# Reshaping a nanobody against a bacterial TIGR04076 family protein

Target sequence: MSEWKFDWKRFQKHNKYTDEEMKTFMNDPVRAKAAPMLFSPAILKKNMIIEVVESHGCSAGLKPGDKLVFRALGILDPSKSSPWCAQAMGEFGGIANLLQDRYAAGLDPNDSIWKYFSCMDCGPKHGWGQVIMKVYVEDEK

Starting nanobody: EVQLVESGGGLVQTGDSLRLSCAASGSFLSLREMAWFRQAPGKQRELVARVLGEFYVSYADFAKVRFTISRDTAKQTVYLQMSSLRPEDTAVYYCAVEIGDELYWGQGTQVTVSS

Predicted structure:
């Protein structure tokens, strides 16, 4: 068997890049290096997990152990995910970008200093409730 | 749940081309490894070609030049384009998908190449 090979022609066709756009992309060494990594076997078999670890006064009913599963560090798998509050989703895009960038740089995403974050609510004293979530990466099973 | 249905096999002559299709159903197929295998009479099933996600492909040495694997995500279909067919390519061709380190198989489609 040949080694896995990233198919640049298929990448161009899938993204509908013109030859000029593709040339511009390939002449950027950061993007050209990152694209094969972000679509690699190492990433495709990873899940980003957002898990509730503390909850107080949440009207949406989020509780410890509720979680979201994002396959390939960005694609929501609703079959493995809990119902979720929209006000607890504001950070997910930035977190996904951070984790993807760590993988592209060859770093362990689970060594991030940003492991915890909260929903937008600020608690019963000045709001309604608060949910604390943890982010981590694990292998897809 | 995953289901795989191969089609496009048949009887052809040496030098002909043939395109096999694998209609797949299941979740997240665009993220998974899918492959074509073949099994000739009295031989073990062998890997022909594979695709991982949208952009990664790999071929057996005998297939590198003559066969092309491709994926149409919108139709959830994987293809094997075979050209310059030879009698030794005669086999049952199987589509497979990897989920959780397990392989799931279709029923197979017979390809017979006559002299």
């Amino acid at each position: 068997m040949s080694e896995w090979k990233f198919d640049w022609k298929r990448f161009q066709k899938h993204n509908k890049y013109t030859d000029e756009e593709m040339k511009t992309f390939m002449n950027d060494p950061v993007r050209a290096k990152a694209a094969p990594m972000l679509f690699s076997p190492a990433i495709l078999k990873k899940n980003m997990i957002i898990e509730v670890v503390e909850s107080h006064g949440c009207s949406a009913g989020l509780k410890p152990g509720d979680k979201l599963v994002f396959r390939a560090l960005g694609i929501l798998d609703p079959s493995k995910s809990s119902p979720w509050c929209a006000q607890a989703m504001g950070e997910f895009g930035g977190i996904a970008n951070l984790l993807q960038d760590r993988y592209a740089a060859g770093l362990d995403p689970n060594d991030s200093i940003w492991k915890y974050f909260s929903c937008m609510d600020c608690g019963p004293k000045h709001g309604w409730g608060q949910v604390i979530m943890k982010v981590y990466v694990e292998d897809e099973k | 749940e995953v289901q795989l249905v191969e089609s496009g096999g048949g009887l052809v002559q040496t030098g002909d081309s043939l395109r096999l299709s694998c209609a797949a159903s299941g979740s997240f197929l665009s993220l998974r490894e899918m492959a074509w295998f073949r099994q000739a009479p009295g031989k073990q099933r062998e890997l022909v070609a594979r695709v991982l996600g949208e952009f990664y492909v790999s071929y057996a040495d005998f297939a590198k030049v003559r066969f092309t694997i491709s994926r149409d995500t919108a139709k959830q279909t994987v293809y094997l384009q075979m050209s310059s067919l030879r009698p030794e390519d005669t086999a049952v061709y199987y589509c497979a998908v990897e989920i959780g380190d397990e392989l799931y198989w279709g029923q197979g489609t017979q390809v017979t190449v006559s002299s």

The nanobody's CDR2 lies along the target's N-terminal loop and against helices bearing Arg10, Phe11, Phe39 and Leu44. CDR1 reaches target Arg71 and Ile75, and CDR3 meets target Lys45. Numbering runs sequentially along each chain, without an antibody scheme.

All structures and effects here come from a prediction model, and real binding may differ. Each variant alters the nanobody and is compared with the current lead, initially the starting design.

## 1. Is R32K+Y56R expected to raise or lower affinity?

It is expected to lower it sharply, leaving no reliable pose. Lys32 keeps the positive charge that sits near target Arg71. Binder Tyr56 nestles among target Trp4, Phe6, Pro36 and Phe39, so arginine plausibly brings an unwelcome charge into a greasy pocket.

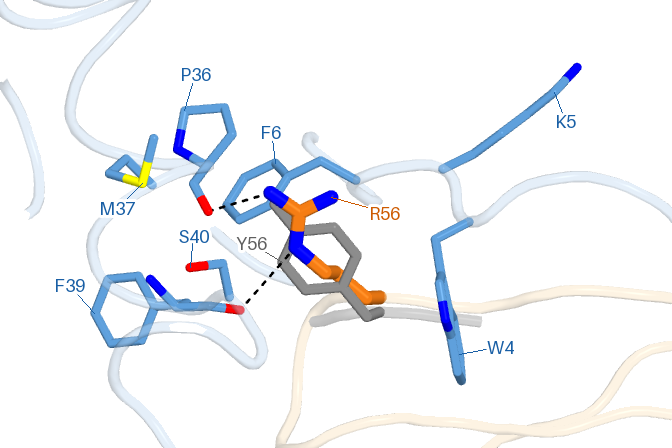
Y56R near target Trp4, Phe6 and Phe39, with the old side chain gray, the new one orange and target residues blue. In every panel, a dashed line is a polar contact in that particular model; some don't hold up in repeat predictions, and the text doesn't count them.

## 2. Would R50L+F55I+V57E hurt binding?

Yes, badly, according to the model, which cannot place this variant with confidence. In the lead, Arg50 rests on target Met1 and Trp4, Phe55 fills a largely aromatic pocket, and Val57 pairs backbones with target Lys5. Any of the substitutions could be responsible.

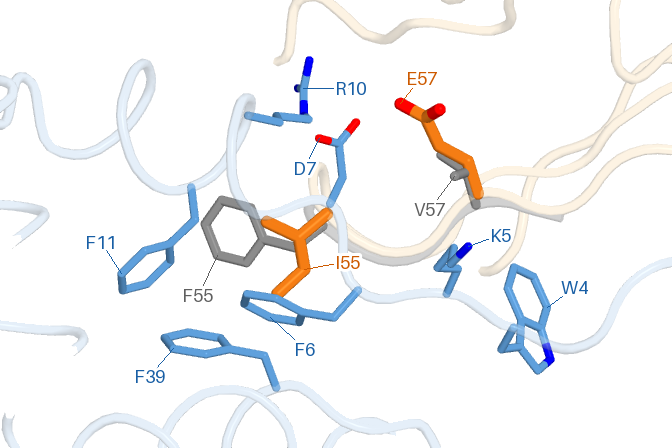
F55I and V57E, laid onto the earlier pose, near target Lys5, Phe6 and Phe11.

## 3. Could R50V+V51F weaken the interaction?

Yes, it likely does, and the pose becomes uncertain. Valine lacks Arg50's reach toward target Met1 and Trp4, while phenylalanine adds bulk where Val51 only grazes that tryptophan.

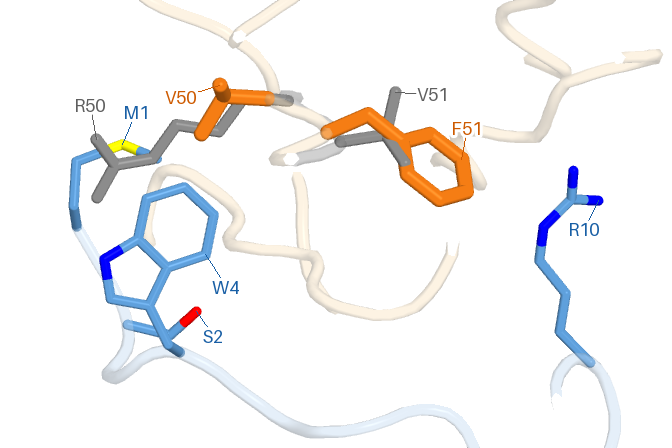
R50V and V51F near target Met1 and Trp4.

## 4. What is the predicted effect of Y56M+D101E?

Improvement. Met56 gives up tyrosine's hydrogen bond to the target's Pro36 backbone but still touches Trp4, Phe6 and Phe39, suggesting that flexible, nonpolar packing suffices here. Position 101 makes no lasting contact either way, and binder Glu33 gains a salt bridge to target Lys45. Both substitutions carry forward.

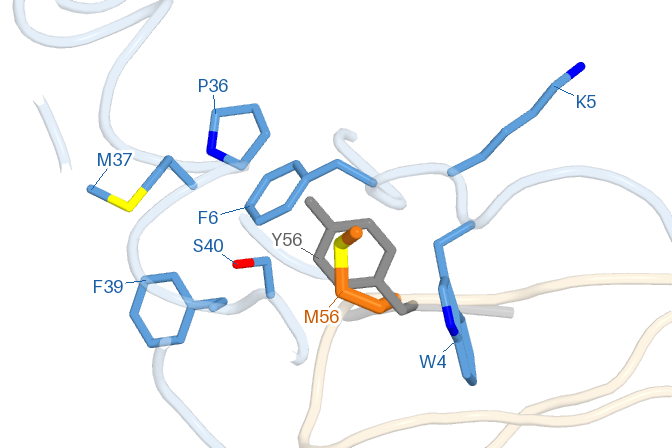
Y56M among target Trp4, Phe6, Pro36 and Phe39.

## 5. Should L29I+E102R enhance or reduce affinity?

Neither is expected, and the lead stands. Neither position holds on to the target before or after, which may explain why even a charge reversal is tolerated.

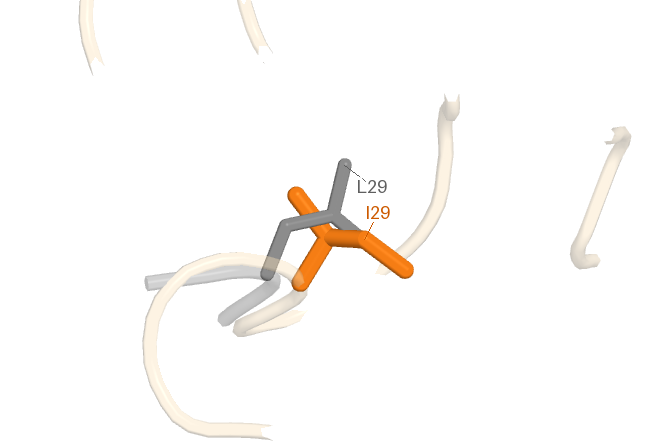
L29I, with no target residue close enough to draw.

## 6. Would V51T+F55H+E98D harm the nanobody's grip?

Yes, it is predicted to harm it greatly, and no dependable pose emerges. Histidine is more polar than Phe55, probably a poor match for target Phe6, Phe11 and Phe39. Aspartate may also shorten Glu98's reach to target Lys45, while position 51 has little contact to lose.

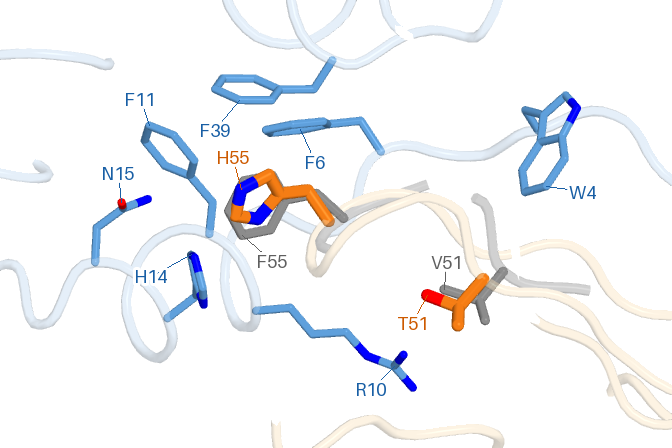
F55H and V51T near target Trp4, Phe6, Phe11 and Phe39.

## 7. Might F55M+Y59L loosen the complex?

Yes, the model suggests so. Met55 keeps the same neighbours, and Leu59 keeps the backbone hydrogen bonds to target Ser2. However, binder Glu54 loses its salt bridge to target Arg10, and methionine may fill the aromatic pocket less snugly than a flat ring.

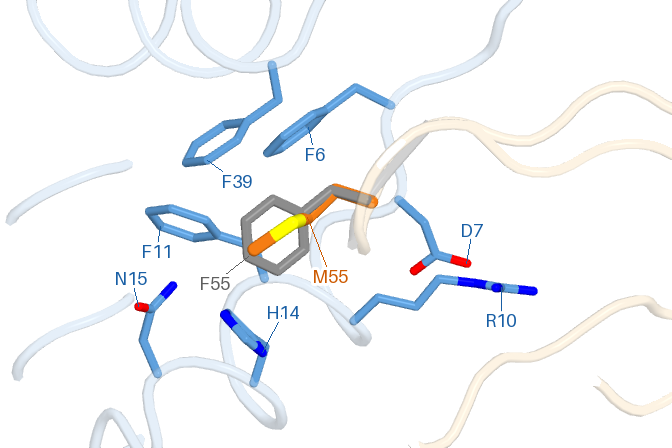
F55M among target Phe6, Arg10, Phe11 and Phe39.

## 8. Which word sums up the forecast for F55W+E98L?

Decline. Trp55 stays in the pocket and adds a hydrogen bond to the target's Phe39 backbone, but Leu98 cannot form the salt bridge to target Lys45. Binder Phe28 also shifts off target Ile75 and Asp77. The lost charge pair or the larger ring could be the cost.

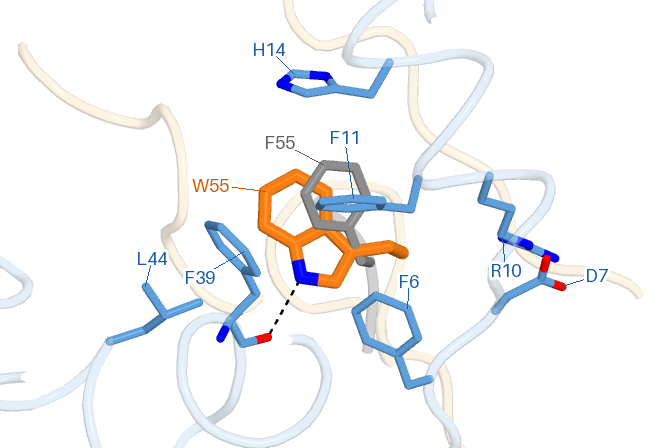
F55W among target Phe6, Phe11, Phe39 and Leu44.

## 9. Is S30I+E54D+L103T expected to increase or decrease affinity?

It is expected to increase it. Ile30 hydrogen-bonds through its backbone to target Arg71, where serine had no stable contact. Asp54 has a backbone hydrogen bond to target Arg10 in place of glutamate's salt bridge, and position 103 stays clear. Binder Glu101 now pairs backbones with target Lys141. No single substitution can be credited, and all three enter the lead.

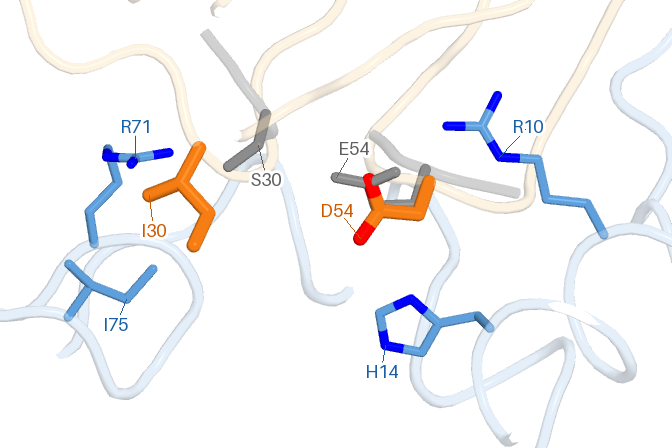
E54D and S30I near target Arg10, His14, Arg71 and Ile75.

## 10. Would R50L+F55R+G100K hurt binding?

Yes, severely, in a prediction that yields no trustworthy pose. Arg55 would bury a charge near target Arg10, and Leu50 shortens the side chain lying over Met1 and Trp4. Lys100 adds bulk where glycine brushes target Glu140 and Lys141.

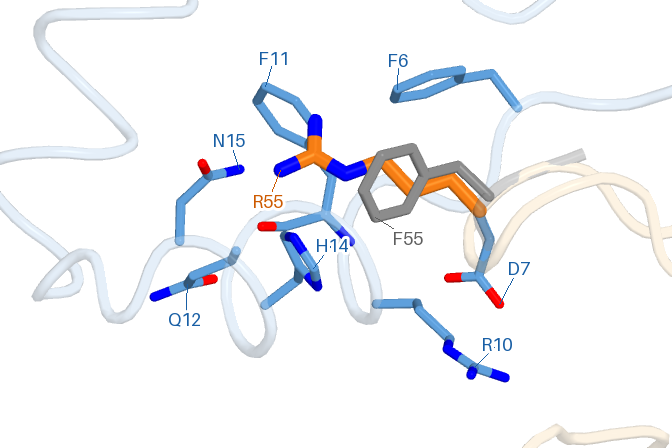
F55R, laid onto the earlier pose, near target Phe6, Arg10 and Phe11.

## 11. Could F28S+L52A weaken the interaction?

Unlikely; predicted binding stays similar, and the lead is unchanged. Phe28 by now only skims target Arg71, so serine sacrifices little. Ala52 keeps target Trp4 and Pro41 but releases Leu44 and Lys45. Binder Leu31 picks up Leu44, perhaps compensating.

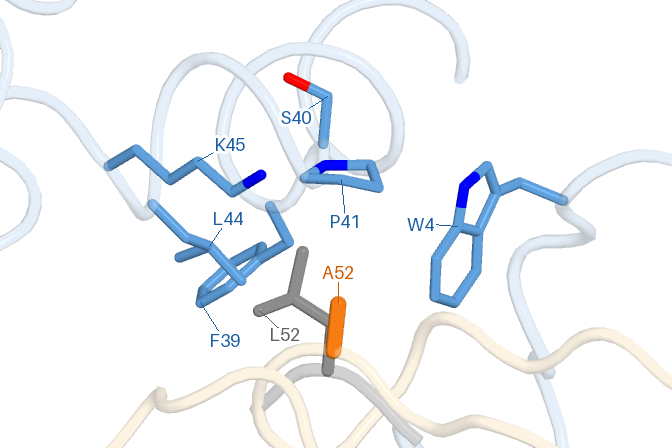
L52A near target Trp4, Pro41, Leu44 and Lys45.

## 12. What does the model expect of R32D+D54Q?

Decline, and a steep one. Asp32 turns repulsion from target Arg71 into a salt bridge, but forfeits Arg32's bridge to target Glu140 and puts like charges together there. Gln54 hydrogen-bonds to target Arg10 but carries no charge, and binder Ile30 loses its bond to Arg71. Fixing one charge mismatch can create another.

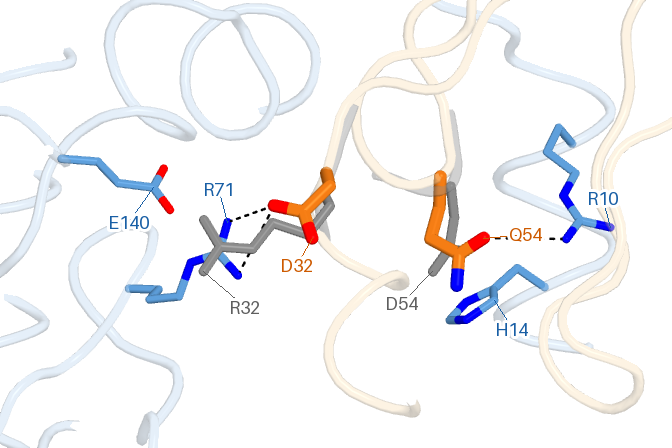
R32D and D54Q near target Arg10, His14, Arg71 and Glu140.

## 13. Is L52F+D54E+S58F likely to raise or lower affinity?

It is predicted to lower it greatly. Phe52 keeps leucine's neighbours and Glu54 restores the salt bridge to target Arg10. Phe58, however, trades serine's hydrogen bonds to target Ser2 and its contact with Trp4 for contact with Glu3. The binder's Glu33 bridge to target Lys45 also breaks, so the bulky rings may disturb the fit.

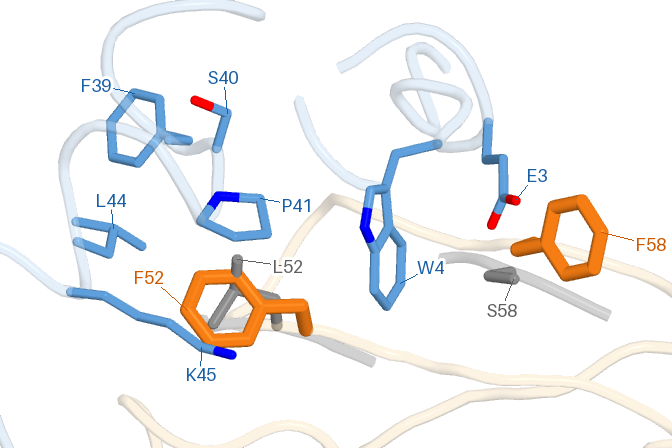
L52F and S58F near target Glu3, Trp4, Pro41 and Leu44.

## 14. Would E33D+R50E+L52I impair binding?

Yes, the predicted loss is large. Asp33 still bridges to target Lys45 but leaves Trp4, Glu50 loses target Met1, and Ile52 no longer reaches Lys45. Binder Met56 also slips off target Phe39. Thinner packing around the target's N-terminus is a plausible cause.

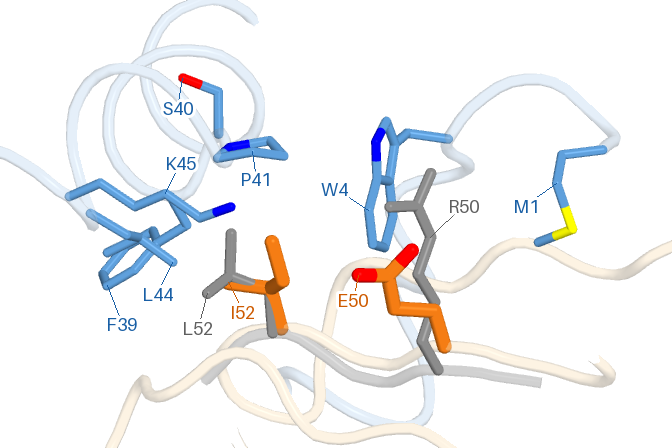
L52I and R50E near target Met1, Trp4, Leu44 and Lys45.

## 15. Could R50H+L52Y weaken the hold on the target?

Yes, it likely weakens it a great deal. Tyr52 adds a hydrogen bond to target Lys45, but His50 falls short of Met1. Binder Glu33 and Met56 also lose target Trp4 and Phe39, respectively, and the new bond apparently cannot make up for this.

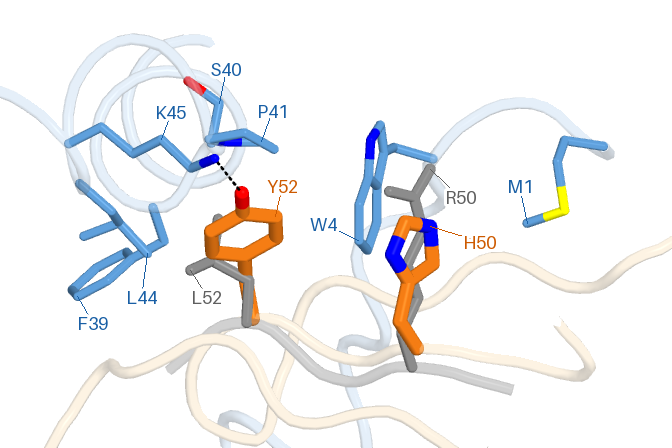
L52Y and R50H near target Met1, Trp4 and Lys45.

## 16. What verdict describes the predicted effect of F28S+L29I?

Improvement, and both substitutions are kept. Ser28 drops phenylalanine's faint touch on target Arg71, and position 29 remains unengaged. The contacts do not explain the gain, and each substitution appeared earlier in a variant with no clear effect.

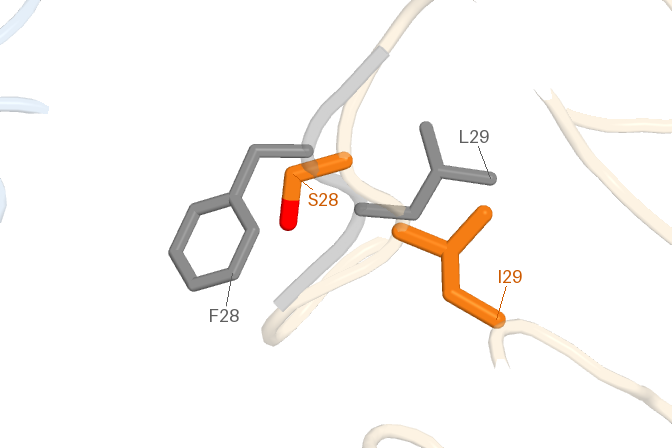
F28S and L29I, with no target residue near enough to show.

## What does this target want from a binder?

Variant 16 is the best design overall, combining F28S+L29I+S30I+E54D+Y56M+D101E+L103T. Its modelled interface is confident, and it is predicted to bind far better than the starting nanobody.

Final nanobody: EVQLVESGGGLVQTGDSLRLSCAASGSSIILREMAWFRQAPGKQRELVARVLGDFMVSYADFAKVRFTISRDTAKQTVYLQMSSLRPEDTAVYYCAVEIGEETYWGQGTQVTVSS

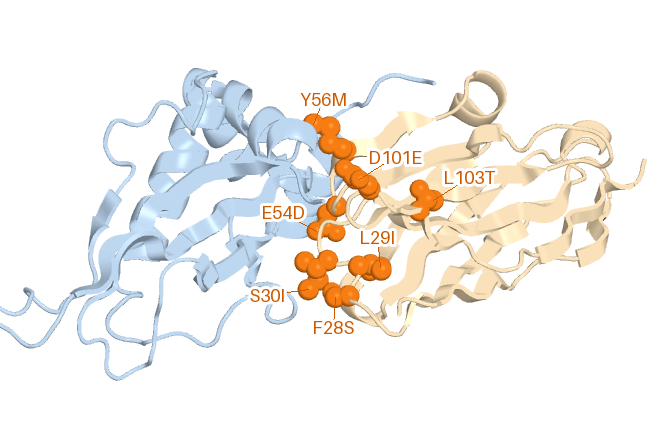
The final complex, with the target pale blue, the binder pale orange and side chains that differ from the start as orange spheres.

The predictions favor an interface carried by CDR2. Binder Phe55 sits among target Phe6, Phe11 and Phe39, and the long Arg50 covers target Met1 and Trp4. Every variant replacing either fares worse, though always alongside other substitutions. Position 56 suits an uncharged, hydrophobic side chain such as methionine, and position 52 a modest one such as leucine or alanine. Small, polar Ser58 and the backbones of Val57 and Tyr59 hold the target's N-terminal loop.

Around this core, the predictions favor binder Glu33 and Glu98 facing target Lys45, Arg32 paired with target Glu140, and nonpolar Ile30 and Leu31 against target Ile75. They argue against positive charges at binder positions 55 and 56, bulky rings at 52 and 58, and giving up established packing or salt bridges for a new polar contact.